Editing a helical minibinder against a tetracycline repressor-like protein

The target is a protein from Flavobacteriia that contains a tetracycline repressor-like C-terminal domain, and the starting design is an 87-residue helical minibinder. All structures and effects described here come from computation, and none from experiment.

Target sequence: MAKKKITEINKDTVVSFYMDHVLLKGHKPHSVYEFAKINGIEESEFYKYFASFEALEEQFFSDMFHYTLELLNKTAEYENYDAAQKLSCFYFTFFEIATANRSFVVYLLKQEKMPLKNLMKLKQLRKEFLSYVKTVLETPYRIENQKITDIQNRVVHEGAWLQFMSVLKYWIEDTSTSFEKTDVFIEKSVKASFDVVYNVPIESILDFGKFIWKERFGNFNSKK

Starting design: QSDEEVLRAYLRFAIRTLRRARRLARRARRRGGDEADRLRRKARQHLRFALWIARFAAFVYDVDTDEVRELADEVRDLAREIRRLLR

Predicted starting complex, target first:
Amino acid sequence: MAKKKITEINKDTVVSFYMDHVLLKGHKPHSVYEFAKINGIEESEFYKYFASFEALEEQFFSDMFHYTLELLNKTAEYENYDAAQKLSCFYFTFFEIATANRSFVVYLLKQEKMPLKNLMKLKQLRKEFLSYVKTVLETPYRIENQKITDIQNRVVHEGAWLQFMSVLKYWIEDTSTSFEKTDVFIEKSVKASFDVVYNVPIESILDFGKFIWKERFGNFNSKK
Amino acid sequence: QSDEEVLRAYLRFAIRTLRRARRLARRARRRGGDEADRLRRKARQHLRFALWIARFAAFVYDVDTDEVRELADEVRDLAREIRRLLR
Repeated sequence: MAKKKITEINKDTVVSFYMDHVLLKGHKPHSVYEFAKINGIEESEFYKYFASFEALEEQFFSDMFHYTLELLNKTAEYENYDAAQKLSCFYFTFFEIATANRSFVVYLLKQEKMPLKNLMKLKQLRKEFLSYVKTVLETPYRIENQKITDIQNRVVHEGAWLQFMSVLKYWIEDTSTSFEKTDVFIEKSVKASFDVVYNVPIESILDFGKFIWKERFGNFNSKK
Repeated sequence: QSDEEVLRAYLRFAIRTLRRARRLARRARRRGGDEADRLRRKARQHLRFALWIARFAAFVYDVDTDEVRELADEVRDLAREIRRLLR
């Protein structure tokens, strides 16, 4: 039985123990009890911060998001950037942080065979990212109708998330030194996406927004 | 929802949008002057949007089935036809 350590244990320490475990063993611990015993802490120390390993993993992505915003808020010129510049700066910063923990991030994203969109680990990150996007990206058209405004926002938000997932996949597959190709991809894809989305005729914006609604909230049978 | 189901839904949406672009491109050929130019610009905007959706969705979902290939082929064929109409 591992002897209890008399050291300060915090959230970051628990995460570090988990990272080391999964990266060295190639799988997660079999239980929180086992994890605690191996690392010389009490099981209760883990539960102070996380209800489960799955919760830890989801929180890790959310914490990367929060740290990204913290760093952006410390950048003097950020508030003066236009929407495309803000989004690019977000991506550069987020993926720089992700690169600092690359082995762990890649492990987490590749251990499941589901698409990136459906990974439960990304659920909280997606929610927070879309909340951020709402403050940064405007609708393509200003129309005095809340329903039409909501439809446009749905399009912009879905487009932003598709782009985020594209950058994430590109970064996972990037083999260039310092992941320079990801930086180029961010610059070019953000520019291209703004050029396309903000010049879409209103007919296709509305059609796509209704399509997204049906795919998420379709009440008819057919889904599952 | 499976990756394939989601990707096929996006590709069908892209096809619907491409058909709209094709209708505009065909109409532009029957018009002249500023109206034809406006219709061609709008057709190009729909074309670019449809291709943007198809490309990002195909990259993100990365599913290779006969059904997906058929839809992707239709996207490609429609895009080629629209470009020809807009020349």

The binder meets the target with its first two helices. On helix 1, Y10 and F13 lie against the target's F208 and F211, while R16 and R20 form salt bridges with target D207. On helix 2, F49 and W52 cover a largely nonpolar patch around target V196, and F56, F59 and V60 continue along the target helix bearing Q163, M165 and S166. Just beyond, binder D62 pairs with target K169. Each trial edits the template, meaning the best design so far, which is initially this one.

The first trial combines D3T, F49L and F59Y, which would seem to leave predicted affinity about where it was. On helix 1, T3 gives up the contact with target P115. L49 still meets the target's V196 and V200 but no longer reaches S204 or F208. Y59 keeps the old ring's contacts and adds hydrogen bonds to target E173 and the backbone of Y170. Gains and losses may cancel, or each may be small. The template is unchanged.

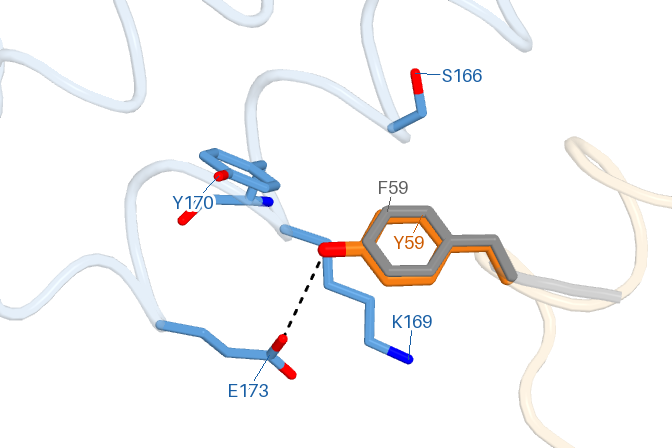
F59Y beside target S166, K169, Y170 and E173, with the old side chain gray, the new one orange and the target's residues blue. Throughout, dashed lines are the polar contacts of just the one model drawn; some don't hold up in repeat predictions, and the text doesn't count them.

With Q45G, on helix 2, the modelled association seems to improve. The glutamine hydrogen-bonded to the backbone of target N199 and rested against P201, whereas glycine only grazes that stretch. These contacts do not explain the gain, though removing a side chain might let the helix settle more comfortably. Q45G enters the template.

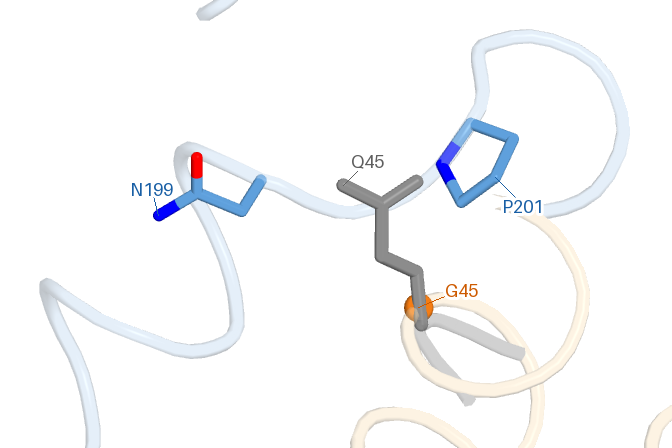
Q45G with target N199 and P201.

The variant carrying R20N, V60G and D62S is predicted to be a far weaker binder than the template. N20 loses the salt bridge to target D207 and a hydrogen bond to S204. G60 gives up valine's contact with the target's L162, M165 and S166, and S62 replaces the salt bridge to K169 with a hydrogen bond. Losing charge pairing and nonpolar cover together plausibly explains the drop, but the blame cannot be divided. The edits are discarded.

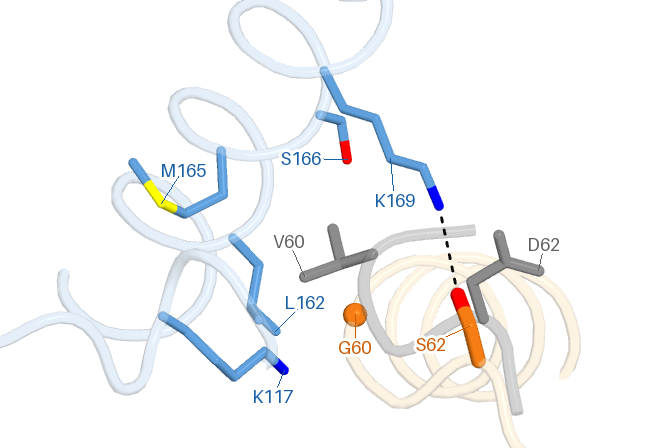
V60G and D62S near target K117, L162, M165, S166 and K169.

It would seem that R48Y, F49N and F56Y together leave predicted affinity far lower. In the template, these helix 2 positions touch the target's V196, the patch around V200 and F208, and the stretch from L162 to S166, respectively. The variant cannot be placed on the target reliably, so its contacts are unknown. A small polar asparagine on a greasy patch is one suspect. The template stays.

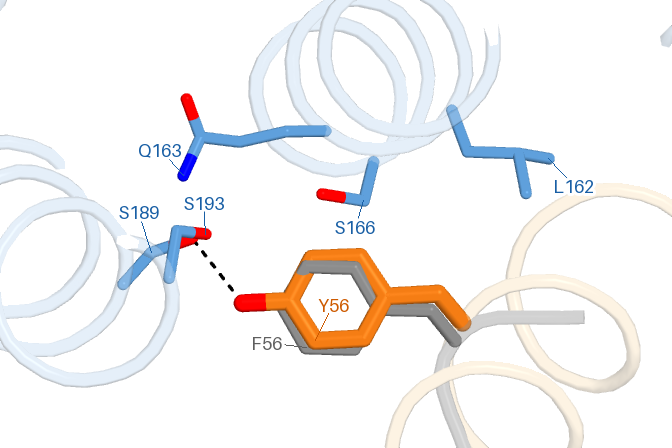
F56Y with target L162, Q163, S166, S189 and S193.

With R16K, the computed association seems to hold. In the current template, R16 no longer makes its starting salt bridge and only brushes target F211, and lysine likewise only brushes D207. Swapping one positive side chain for another probably matters little at such a marginal contact. R16 is retained.

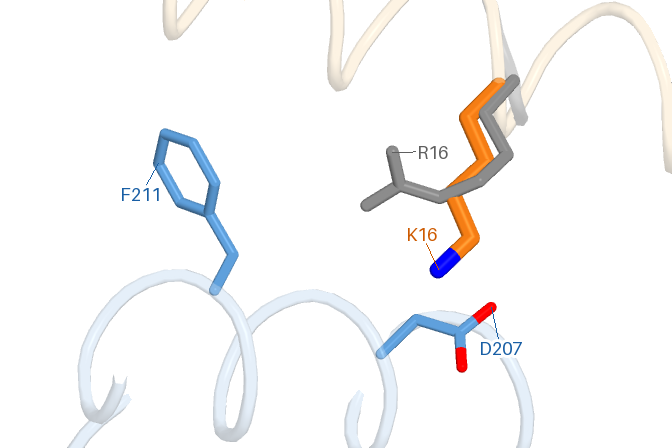
R16K beside target D207 and F211.

Made on its own, F49Y gives a much weaker binder in the prediction. Tyrosine still meets the target's V196, V200 and F208 but loses S204. Elsewhere, binder Y10 leaves target F211, and binder Q1 loses a hydrogen bond to E215. The only chemical addition is a hydroxyl, which gains no hydrogen bond to the target. The likely lesson is that this patch has little room for an unpartnered polar group, which would also fit its apparent tolerance of leucine. F49 stays.

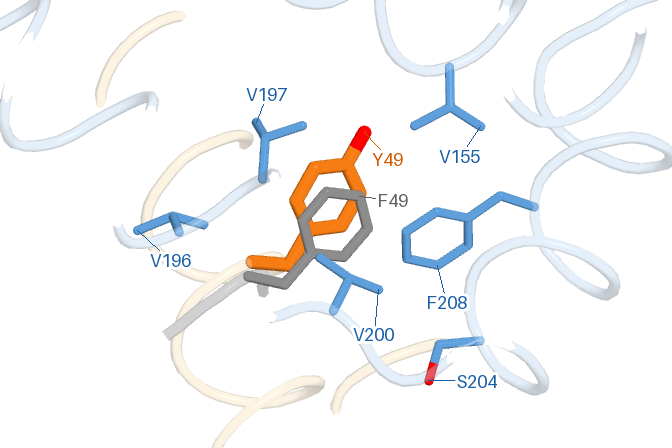
F49Y among target V155, V196, V197, V200, S204 and F208.

The combination W52F, F56I and F59V would seem to lower predicted affinity. F52 touches target A192 but loses G159 and, lacking tryptophan's ring NH, the hydrogen bond to S193. I56 keeps the same neighbors as before. V59 reaches target F185 but leaves K169 and Y170, and binder D62 loses its salt bridge. Shrinking these side chains together may leave the surface less well filled, and none is adopted.

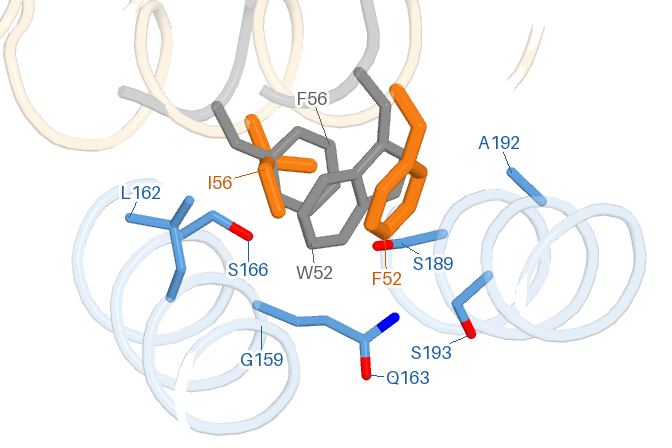
W52F and F56I with target G159, L162, Q163, S166, S189, A192 and S193.

With H46F, W52Q and F56Y, the modelled association seems to deteriorate sharply. F46 stays against target P201 but cannot hydrogen-bond to S204 as histidine did. Q52 keeps a hydrogen bond to target S193 while losing tryptophan's broad contact with G159 and V196. Y56 adds hydrogen bonds to the target's Q163 and S193. Extra polar bonds apparently do not offset the losses, perhaps because these groups already bond well with water. The template is kept.

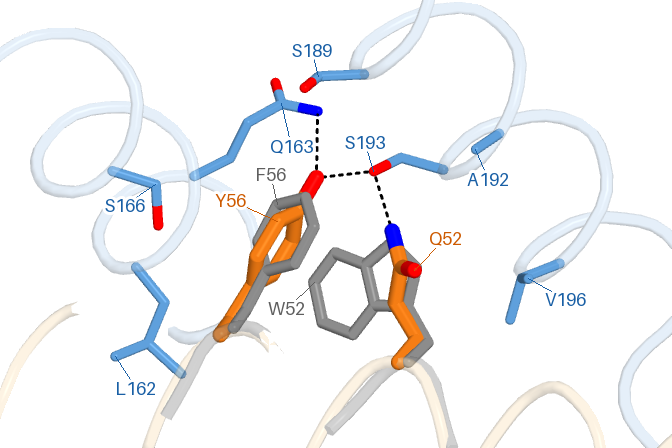
F56Y and W52Q with target L162, Q163, S166, S189, A192, S193 and V196.

The variant with F56M and A57V is predicted to be the stronger binder. M56 keeps the target's L162 and Q163 while releasing S166, and V57 sits against L162, which alanine scarcely reached. Flexible methionine and a larger neighbor may fit around that leucine better, though neither edit is tested alone. The gain comes despite binder R48 leaving target V196, V60 leaving L162, and W52 losing its hydrogen bond to S193. Both edits join the template.

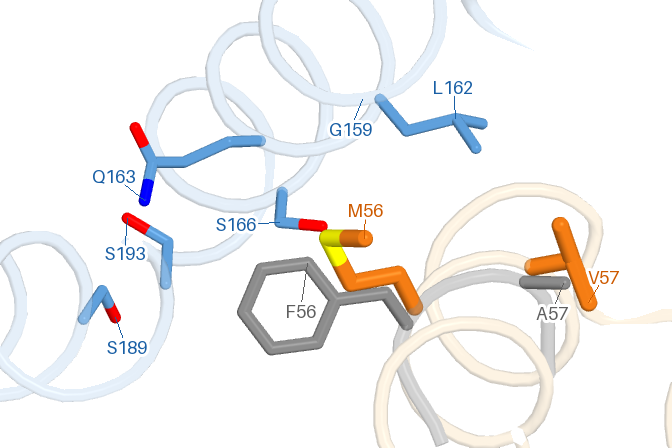
F56M and A57V with target G159, L162, Q163, S166, S189 and S193.

It would seem that H46Y, V60F and E67D leave expected affinity lower. Y46 loses the hydrogen bond to target S204, and position 67, on helix 3, makes no lasting target contact either way. F60 leaves target S166 and extends to L116, K117 and L162. Meanwhile binder Y10 loses its hydrogen bond to E158, and W52 and M56 lose G159 and Q163, respectively. The bulkier ring may wedge the interface apart, although the change at 46 could also be responsible. These edits are dropped.

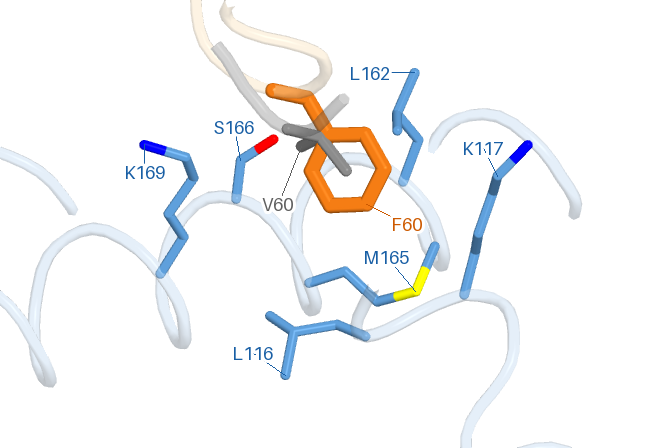
V60F among target L116, K117, L162, M165, S166 and K169.

With F13I and F49Y, the predicted association seems to deteriorate greatly. On helix 1, I13 keeps the target's F208 and F211 but loses D207. Y49 loses target V155, which F49 touches in this template, and binder Y61 leaves K117. Since F49Y alone already cost a great deal, this trial says little about I13. Both phenylalanines remain.

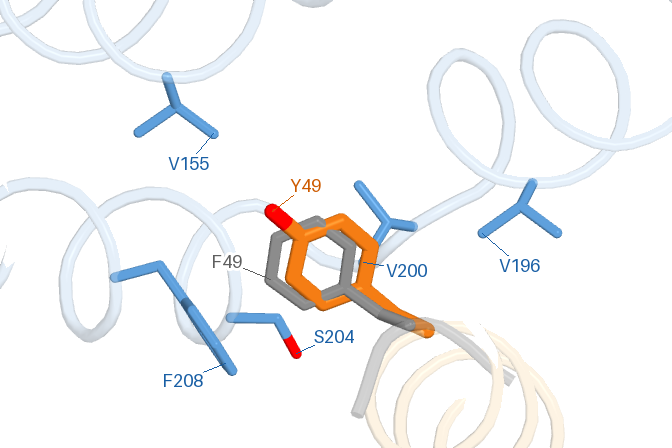
F49Y with target V155, V196, V200, S204 and F208.

The V6I and H46K variant is computed to be neither clearly stronger nor weaker than the template. Either residue at position 6 only skims target K117. K46 preserves the contact with target P201 and the hydrogen bond to S204, and adds a salt bridge to E203. That bridge brings no evident gain, perhaps because charges at an edge remain well solvated. The template does not change.

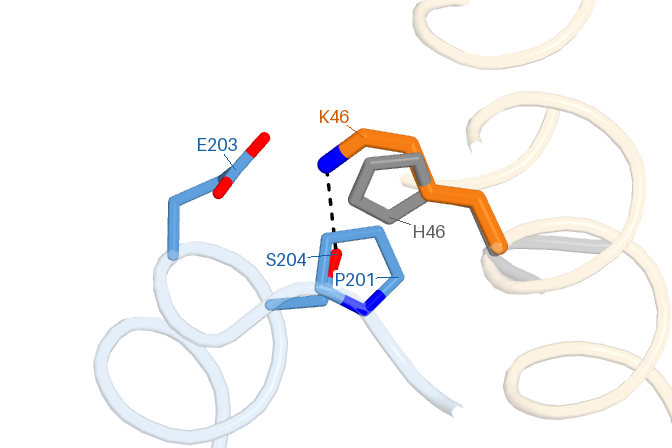
H46K beside target P201, E203 and S204.

Together, D3A, V6Q and V60I would seem to raise predicted affinity. A3 stays against target P115 but loses aspartate's hydrogen bond to N118, and Q6 now bonds to N118 instead. I60 trades target S166 for L162 while keeping M165, giving a nonpolar side chain nonpolar partners. Binder Y10 also gains a hydrogen bond to target K117, and R20 a contact with E203. No single edit can take the credit, and all three are carried forward.

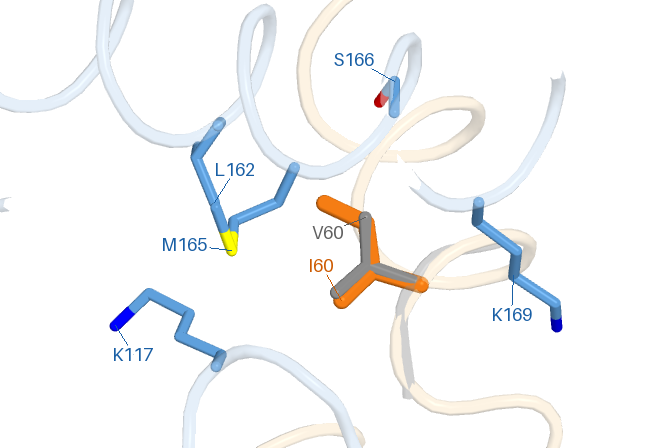
V60I with target K117, L162, M165, S166 and K169.

With Q1M, M56F and F59R, the modelled association seems to deteriorate. M1 loses the hydrogen bond to target E215. F56 regains target S166 and binder W52 its bond to S193, but V57 leaves L162 and Y10 loses its bond to K117. R59 keeps the ring's contacts, reaches target F185 and hydrogen-bonds to S166, yet it puts a positive charge beside K169, while binder D62 ends up near the like-charged E173. Repulsion or a poorer fit around L162 could explain the decline. The edits are set aside.

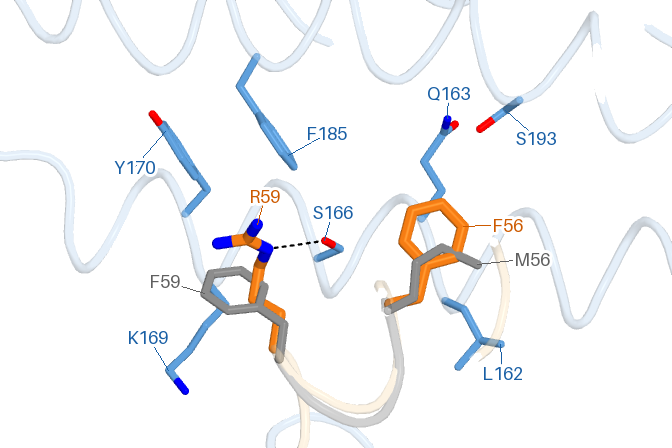
F59R and M56F with target L162, Q163, S166, K169, Y170, F185 and S193.

The R12Q variant is predicted to bind about as well as the template. Neither side chain at this helix 1 position holds a contact with the target, which probably explains the indifference. Binder Q1 loses its hydrogen bond to target E215 at no apparent cost. R12 stays.

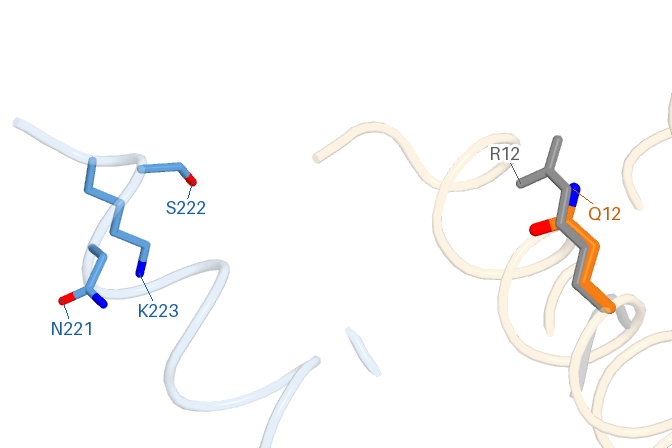
R12Q with target N221, S222 and K223.

The best design overall carries D3A, V6Q, Q45G, F56M, A57V and V60I. It is predicted to bind far better than the start, and its interface is modelled with confidence.

Final design: QSAEEQLRAYLRFAIRTLRRARRLARRARRRGGDEADRLRRKARGHLRFALWIARMVAFIYDVDTDEVRELADEVRDLAREIRRLLR

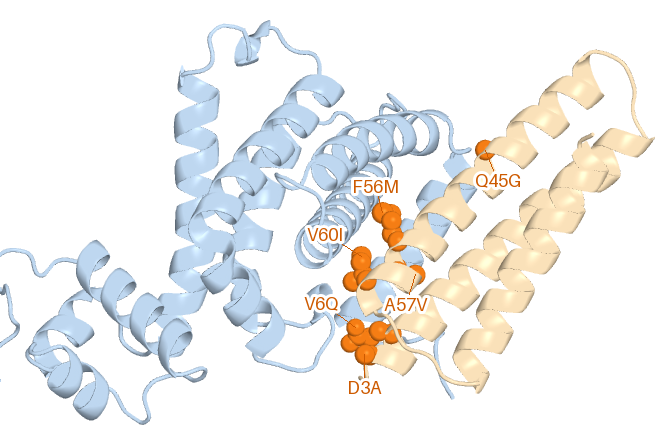
The whole final complex, with the target pale blue, the binder pale orange and the side chains that differ from the start as orange spheres.

The predictions favor a binder whose helix 2 lays well-fitted nonpolar side chains along this target. Position 49 suits phenylalanine against the target's V196, V200 and F208, with leucine apparently tolerated and tyrosine strongly disfavored. The favored designs keep tryptophan at 52 and an aromatic ring at 59, and cover target L162 with M56, V57 and I60. Glycine is preferred to glutamine at 45. On helix 1, Y10 and F13 lie against the target's F208 and F211, though their importance is not tested separately.

Around this core, the favored designs keep polar partners: Q6 for target N118, R20 for D207, K42 for E203, histidine or lysine at 46 for S204, and D62 for K169. Positions 12 and 16 accept the polar swaps tried. On the weaker evidence of combined edits, the predictions discourage aromatic replacements for H46, smaller residues at 52, tyrosine at 56, valine or arginine at 59, and glycine or phenylalanine at 60. Added hydrogen bonds and salt bridges do not reliably raise predicted affinity, so the fit of the nonpolar core appears to come first.